Designing a nanobody against SepF

The target, cell division protein SepF from Prevotellaceae (possibly one domain of it): MVQVITREWEIAKTYIYEVALRDGMIRLDWNDFEMKAWKSKPAVAVKVDEPLGISEMSVKAIDEIKKNINNTLSSVIIIISYKKDQPLMMDELGGMNECLSRLAEEDVEINWGVQEADEITNSRSMTVFAFEKL

The starting binder, a 120-residue nanobody: EVQLAESGGGLVEPGGSLRLSCAASGRISSSTYLGWGRQAPGKQRELVATIDSDGRTNYVDSVKGRFTISRDNAKNTVYLQMNSLKPEDTAVYYCNAISRGRSRRIDASWGQGTQVTVSS

Computed backbone of the complex, before any changes:
Amino acid sequence: MVQVITREWEIAKTYIYEVALRDGMIRLDWNDFEMKAWKSKPAVAVKVDEPLGISEMSVKAIDEIKKNINNTLSSVIIIISYKKDQPLMMDELGGMNECLSRLAEEDVEINWGVQEADEITNSRSMTVFAFEKL
Amino acid sequence: EVQLAESGGGLVEPGGSLRLSCAASGRISSSTYLGWGRQAPGKQRELVATIDSDGRTNYVDSVKGRFTISRDNAKNTVYLQMNSLKPEDTAVYYCNAISRGRSRRIDASWGQGTQVTVSS
Repeated sequence: MVQVITREWEIAKTYIYEVALRDGMIRLDWNDFEMKAWKSKPAVAVKVDEPLGISEMSVKAIDEIKKNINNTLSSVIIIISYKKDQPLMMDELGGMNECLSRLAEEDVEINWGVQEADEITNSRSMTVFAFEKL
Repeated sequence: EVQLAESGGGLVEPGGSLRLSCAASGRISSSTYLGWGRQAPGKQRELVATIDSDGRTNYVDSVKGRFTISRDNAKNTVYLQMNSLKPEDTAVYYCNAISRGRSRRIDASWGQGTQVTVSS
């Protein structure tokens, strides 16, 4: 399943309930979102819950973001979710490095975290919050 | 970059305890998580415990209640107190440093590792 969220209030609500209130090995909180929202506009959130590796999920999420923004991409927050009984292996995180390099070449600021989410369908899921320049 | 040196591994009987130490050198920012991972023979490296700059901790379920991570910011040292050790805890334990913000790559810095063996 790929879900695209474009209403600003719904993007913020999604971050609160699915990121800021959740525990995880590399946590992000509300302040991480709010600091970006001060200097840029929350434009879209993309949720990917498909039987894909982290590299393919990141490509899919960024492609969907670029279809749904109107201005220059300023920053992203990337959350990788895993099921409690299938903990994340560190070698898997390397799958994002191509995506991160491309975003960095575009001067996109990146924050990321990992967290537990047992409601996901697959063993891994990715959510990306995208912010546009004002 | 951060350099990491682990110590404190060894051979211990089931039910025993060990305390691992990791000396970190280089720049450690407020956005840096320190942690411990482990790799059992033939397995991938798993993250075991993390601690942020505010002292907030997190653990994988298999070690909750048995392992305690702590840090001494003045010494740039992170510790892993391992209690009630089980044979399945046998692994090489690695200290790591993970930067979550302003990343251009997800590159955790790892030490050389310290062997923990729990004999059955």

Numbering runs sequentially along each chain, not by an antibody scheme. Every structure and binding outcome here comes from computation, with nothing measured.

The site combines the target's loop around M25, I26 and R27, a helical surface running from M90 to A104, and W112 on a strand. The binder's CDR1 and CDR2 meet the loop, its framework lies against target M89 and M90, and CDR3 reaches across to W112 and the helices. Each design is compared with the parent sequence, the best so far, which is initially the starting binder.

What does R56→Q/R100→E/R102→A/D107→L do? The modelled interface deteriorates sharply, and the binder cannot be placed reliably. In the parent, binder R100 lies against target I26 and L28 and forms a salt bridge with D32. Glutamate could repel that aspartate, although the other substitutions may contribute.

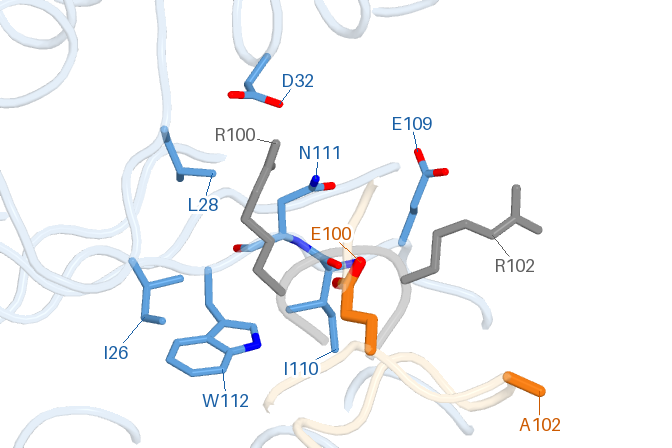
R100→E and R102→A, laid onto the parent's pose near target I26, D32 and W112, with old side chains gray, new ones orange and target residues blue. Here and below, any dashes link polar atoms that lie close in one sampled model; the text goes by what most predictions agree on, which may be fewer bonds.

How does Y33→Q/T50→V/I98→V/D107→E fare? Predicted binding is about the same, so the parent stays. Binder Q33 hydrogen-bonds to the target backbone at M25 instead of R27, and the smaller V98 keeps target W112 but gives up I26 and M90. New contacts, including a hydrogen bond from binder S31 to target D29, may offset the losses.

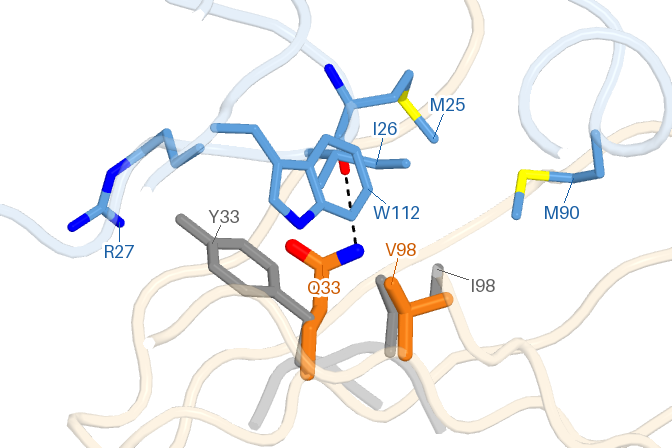
Y33→Q and I98→V beside target M25, I26, R27, M90 and W112.

What about N58→I/G101→T/S103→L/R105→G? This design is expected to bind more weakly. Binder I58 still rests on target G24 and M25 but cannot make asparagine's hydrogen bonds to D23 and G24. Glycine at 105 nearly abandons target N97, and neither T101 nor L103 finds a steady partner in return.

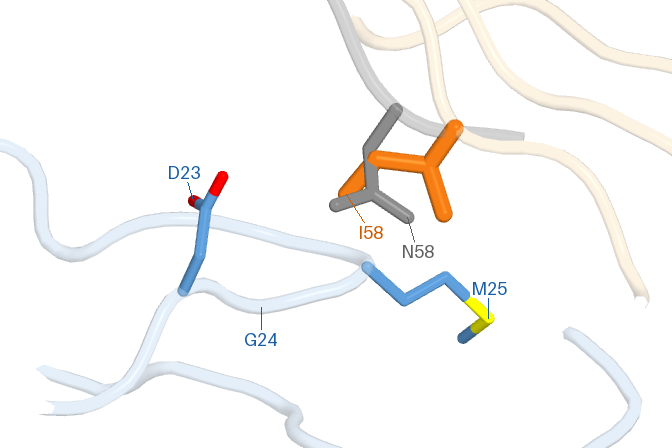
N58→I beside target D23, G24 and M25.

What follows from Y33→E/Y59→K/R105→S/I106→Y? The combination is expected to hurt badly, and it yields no dependable pose. The parent's Y33 covers target I26, while its I106 nestles among target L93, M96, L100 and W112. A charge and a hydroxyl group may suit these oily surfaces poorly.

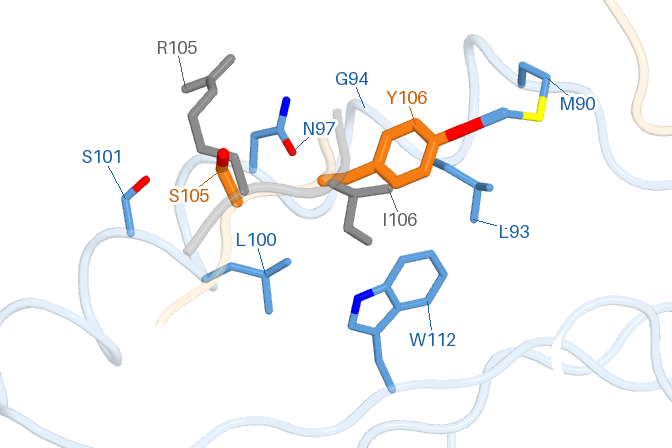
I106→Y and R105→S near target L93, N97, L100 and W112.

Where does T50→K/N58→S/R100→M/I106→M lead? Predicted binding falls steeply, with the binder's position uncertain. Lysine puts a long, charged chain where binder T50 fits against target M25, and methionine at 100 cannot pair with target D32. Either could matter, but neither is tested alone.

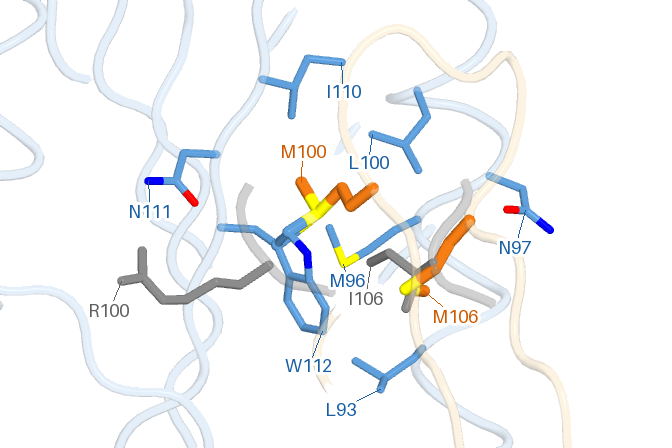
I106→M and R100→M near target L93, M96, L100 and W112.

How does T50→I/Y59→L/S99→G/S103→N compare? It is predicted to bind more weakly, again without a trustworthy pose. Isoleucine lacks the hydroxyl that binder T50 offers the target's M25 backbone, but so does the valine tolerated earlier. Its extra bulk may matter, or glycine may loosen CDR3 where S99 bonds to target W112.

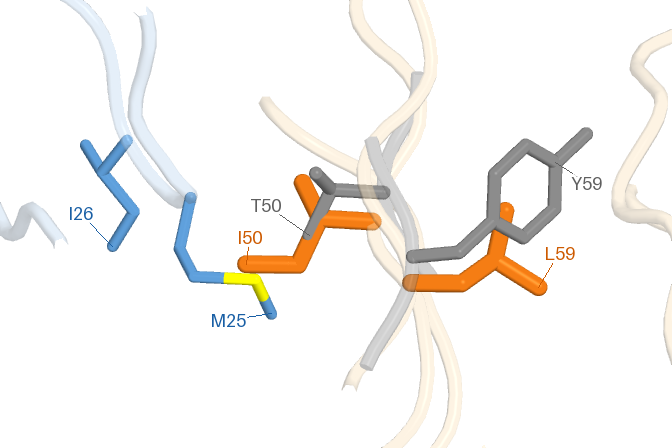
T50→I and Y59→L near target M25 and I26.

What happens with Y33→W/R100→L? The modelled interface deteriorates greatly, leaving no reliable placement. Both parent residues combine contact with target I26 and a polar link, Y33 to the R27 backbone and R100 to D32. More hydrophobic replacements seem a poor match for this partly polar patch.

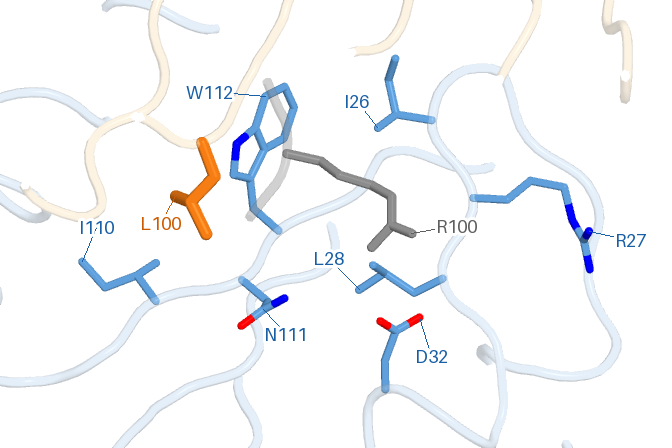
R100→L, laid onto the parent's pose near target I26, R27, L28 and D32.

And Y33→R/Y59→P/S103→N/I106→Y? Much weaker binding is predicted, and the pose is unresolved. Arginine at 33 would bring positive charge near target R27, proline may distort the binder's strand at 59, and tyrosine again brings a hydroxyl to the hydrophobic patch around target L93. Their effects cannot be separated.

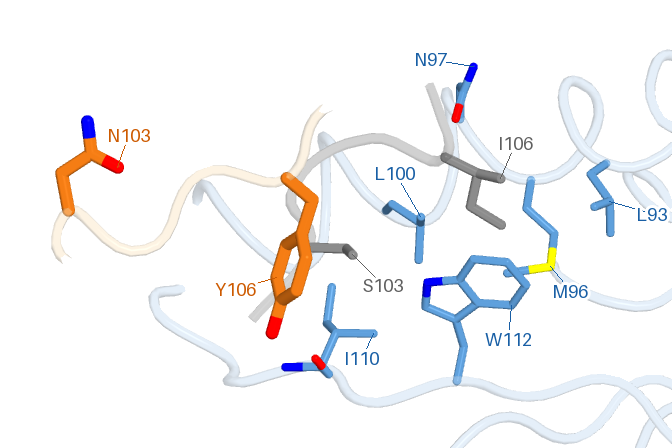
I106→Y and S103→N, laid onto the parent's pose near target L93, L100, I110 and W112.

What does N58→G/S103→I/R105→I/I106→F bring? The modelled interface improves, and this becomes the parent sequence. Binder I103 now leans on target W112, I105 keeps contact with N97, and F106 spreads over M90, L93, G94 and W112. Binder K64 also gains a salt bridge with target E116. A more hydrophobic CDR3 plausibly suits this surface, and the hydrogen bonds lost with N58 appear dispensable.

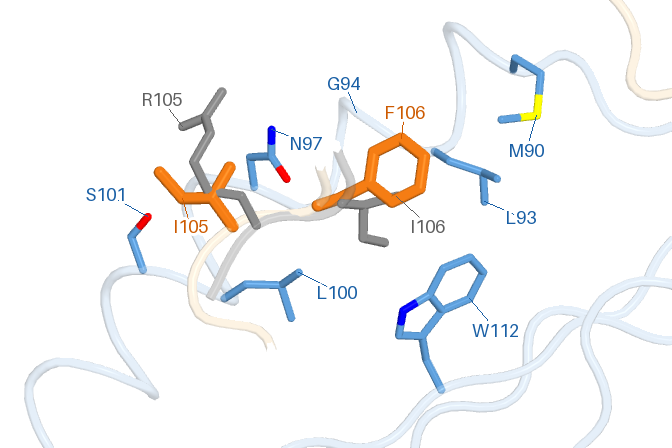
I106→F and R105→I beside target M90, L93, G94, N97 and W112.

From there, what does I98→L/I103→A/I105→H/F106→I do? It is expected to hurt. Binder L98 touches target L93 in place of I26, M90 and W112, and the short A103 also loses W112. I106 recovers its original contacts and H105 still meets target N97, so thinner coverage at 98 and 103 is a possible cause.

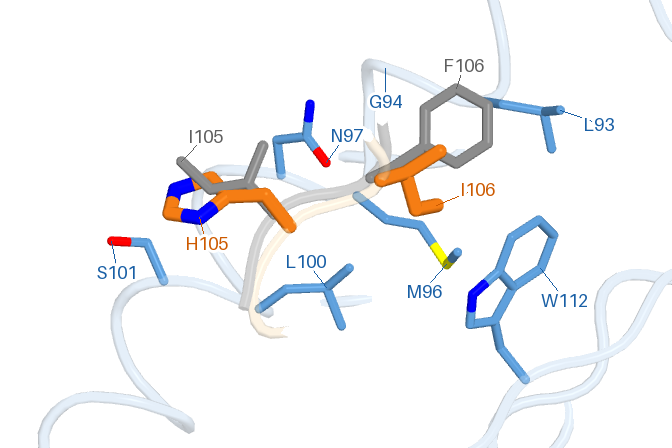
F106→I and I105→H beside target L93, M96, N97, L100 and W112.

How does S99→H/R100→Q fare? Tighter binding is predicted, and both substitutions carry forward. Binder H99 makes a backbone hydrogen bond to target W112, which S99 only grazes in the parent. Q100 gives up the salt bridge to target D32, yet covers I26 and L28 and bonds to the backbone of R27 and W112. A long polar side chain seems to serve here without a positive charge.

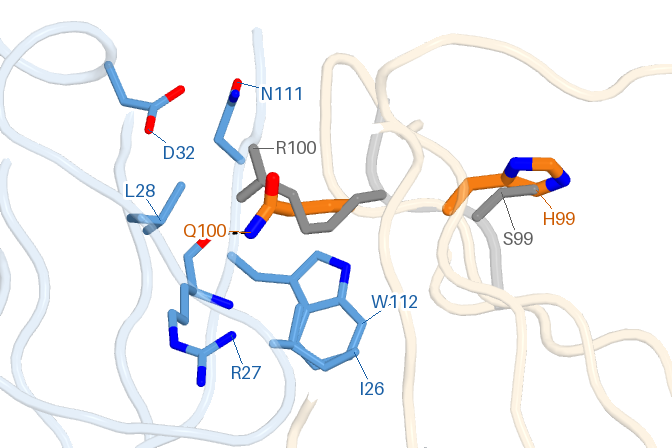
R100→Q and S99→H beside target I26, R27, L28, D32 and W112.

What comes of L34→V/I103→T/F106→I/A108→E? Together they are expected to help, giving a new parent sequence. Binder T103 moves from target I110 and W112 to L100 and S101, while I106 keeps only L93. V34 and E108 have no steady target contact. The gain may come from the framework, where R45 forms a salt bridge with target D91, E46 meets P87, and L47 pairs backbones with L88.

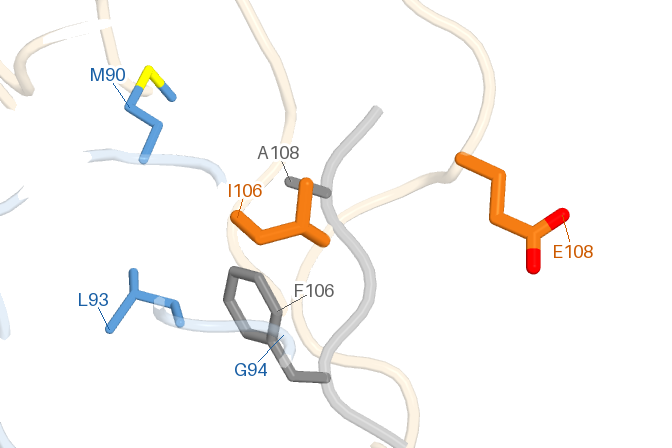
F106→I and A108→E near target M90, L93 and G94, with the old binder laid onto the new pose.

What is the effect of G58→D/N96→M? The modelled interface deteriorates severely. Binder D58 presses against target G24 and M25, where glycine hardly reaches, and M96 gains contact with target M90. However, binder T57 loses its backbone hydrogen bond to target R27, and L47 loses M90. The added side chains may displace useful neighbouring contacts.

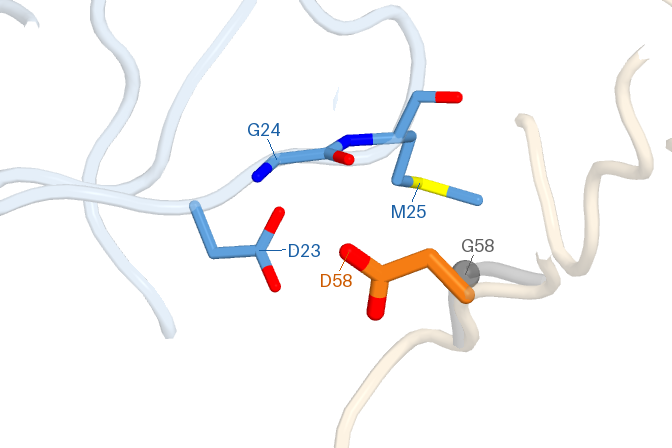
G58→D beside target D23, G24 and M25.

What about T32→Q/T103→A? This pair is predicted to bind more weakly. Binder position 32 has no steady target contact before or after. Alanine at 103 keeps target L100 but loses S101, and binder R56 slips off target R27. Threonine may fit the helix better, though the change at 32 could act indirectly.

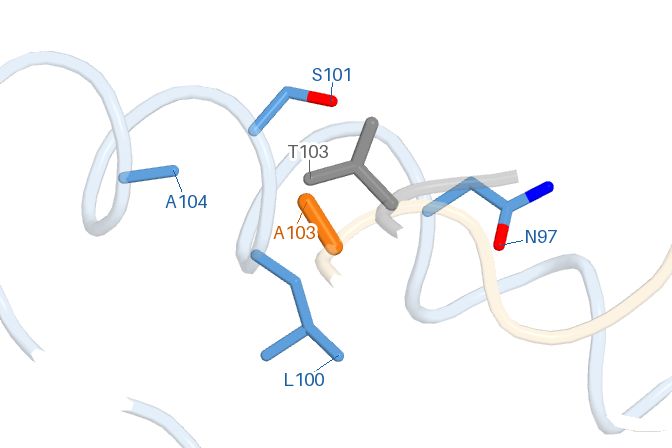
T103→A beside target N97, L100, S101 and A104.

How does T32→S/Y33→W/T103→A/I105→H compare? It is expected to hurt considerably. In the parent, binder I105 sits against target M96, L100 and W112, whereas the more polar H105 only brushes N97 and L100. A103 loses the helix, and W33 stays on target I26 but lacks tyrosine's hydrogen bond to the R27 backbone. These losses probably add up.

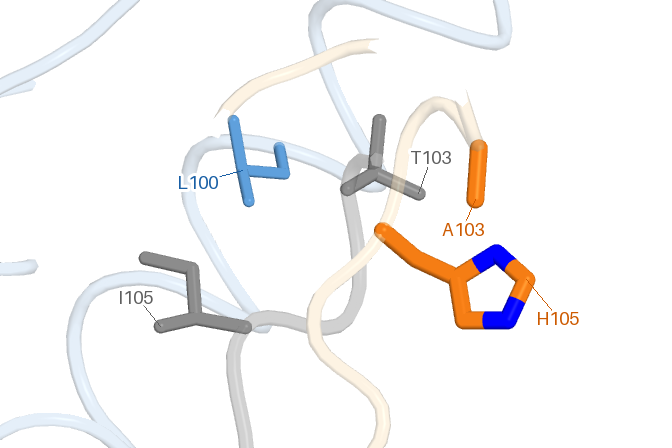
I105→H and T103→A near target L100, with the old binder laid onto the new pose.

What does G58→D/N96→S give? Predicted binding is far weaker. Binder S96, like the asparagine before it, scarcely reaches target M90. D58 sits near the like-charged target D23, and binder T57 again loses its bond to target R27. Two large losses with different residues at 96 point to aspartate at 58 as the likely problem.

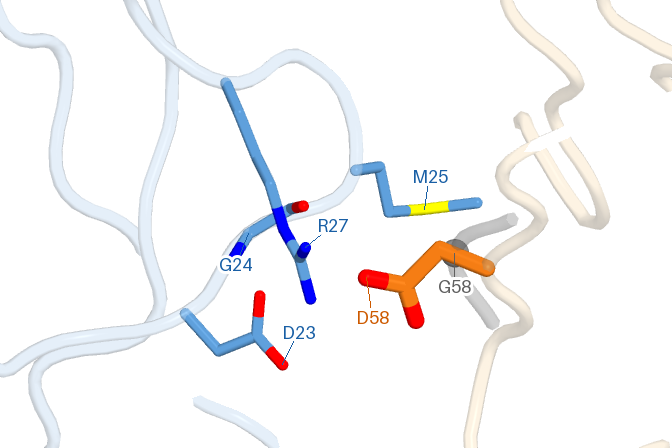
G58→D beside target D23, G24, M25 and R27.

What happens with T50→L/G58→W/H99→F/Q100→D? The modelled interface deteriorates markedly. Binder D100 loses glutamine's contacts with target I26, R27 and W112 and puts negative charge near D29. L50 and W58 both touch target M25, but the hydrogen bonds from binder positions 50 and 57 disappear, and F99 adds no contact. Charge repulsion and crowding are both plausible.

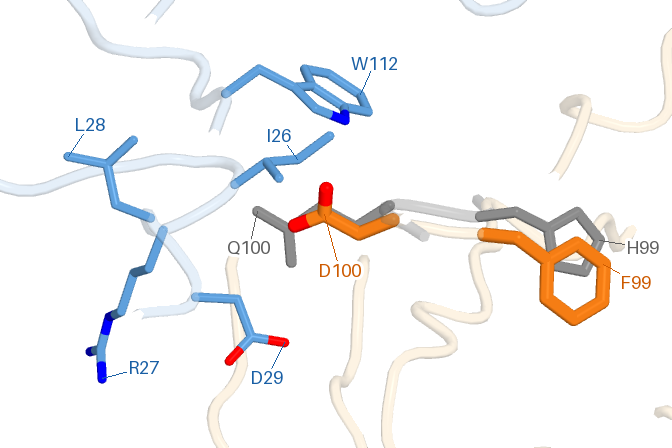
Q100→D and H99→F beside target I26, R27, L28, D29 and W112.

The best design overall is the parent sequence, which differs from the start by L34→V/N58→G/S99→H/R100→Q/S103→T/R105→I/A108→E. It has a confidently modelled interface and is predicted to bind far more tightly than the starting binder.

Its sequence is: EVQLAESGGGLVEPGGSLRLSCAASGRISSSTYVGWGRQAPGKQRELVATIDSDGRTGYVDSVKGRFTISRDNAKNTVYLQMNSLKPEDTAVYYCNAIHQGRTRIIDESWGQGTQVTVSS

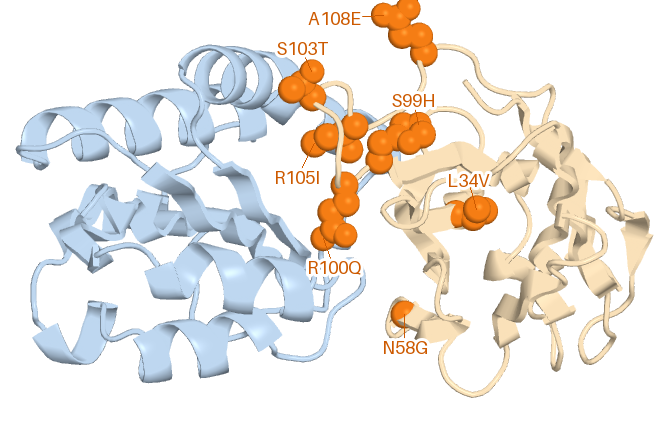
The whole final complex, with the target pale blue, the binder pale orange and side chains that differ from the start as orange spheres.

So what does this target want? The predictions favor hydrophobic side chains, here isoleucines, at binder positions 98, 105 and 106 to cover target M90, L93, M96, L100 and W112. Phenylalanine is also accommodated at 106, and threonine at 103 fits beside target L100 and S101. At the target's M25 to R27 loop, they favor residues that combine close contact with hydrogen bonds to the backbone: binder Y33, T50 and Q100, with a small G58 beside the bond made by T57. Framework residues 44 to 47 and W110, never varied, hold the target from P87 to D91.

The predictions disfavor acidic residues at binder 58 and 100, which face target aspartates, and purely hydrophobic ones at 100. Larger side chains at 50, tryptophan or a charge at 33, alanine at 103, histidine at 105 and tyrosine at 106 also appear only in designs predicted to bind more weakly. Because substitutions always come in groups, these preferences remain inferences.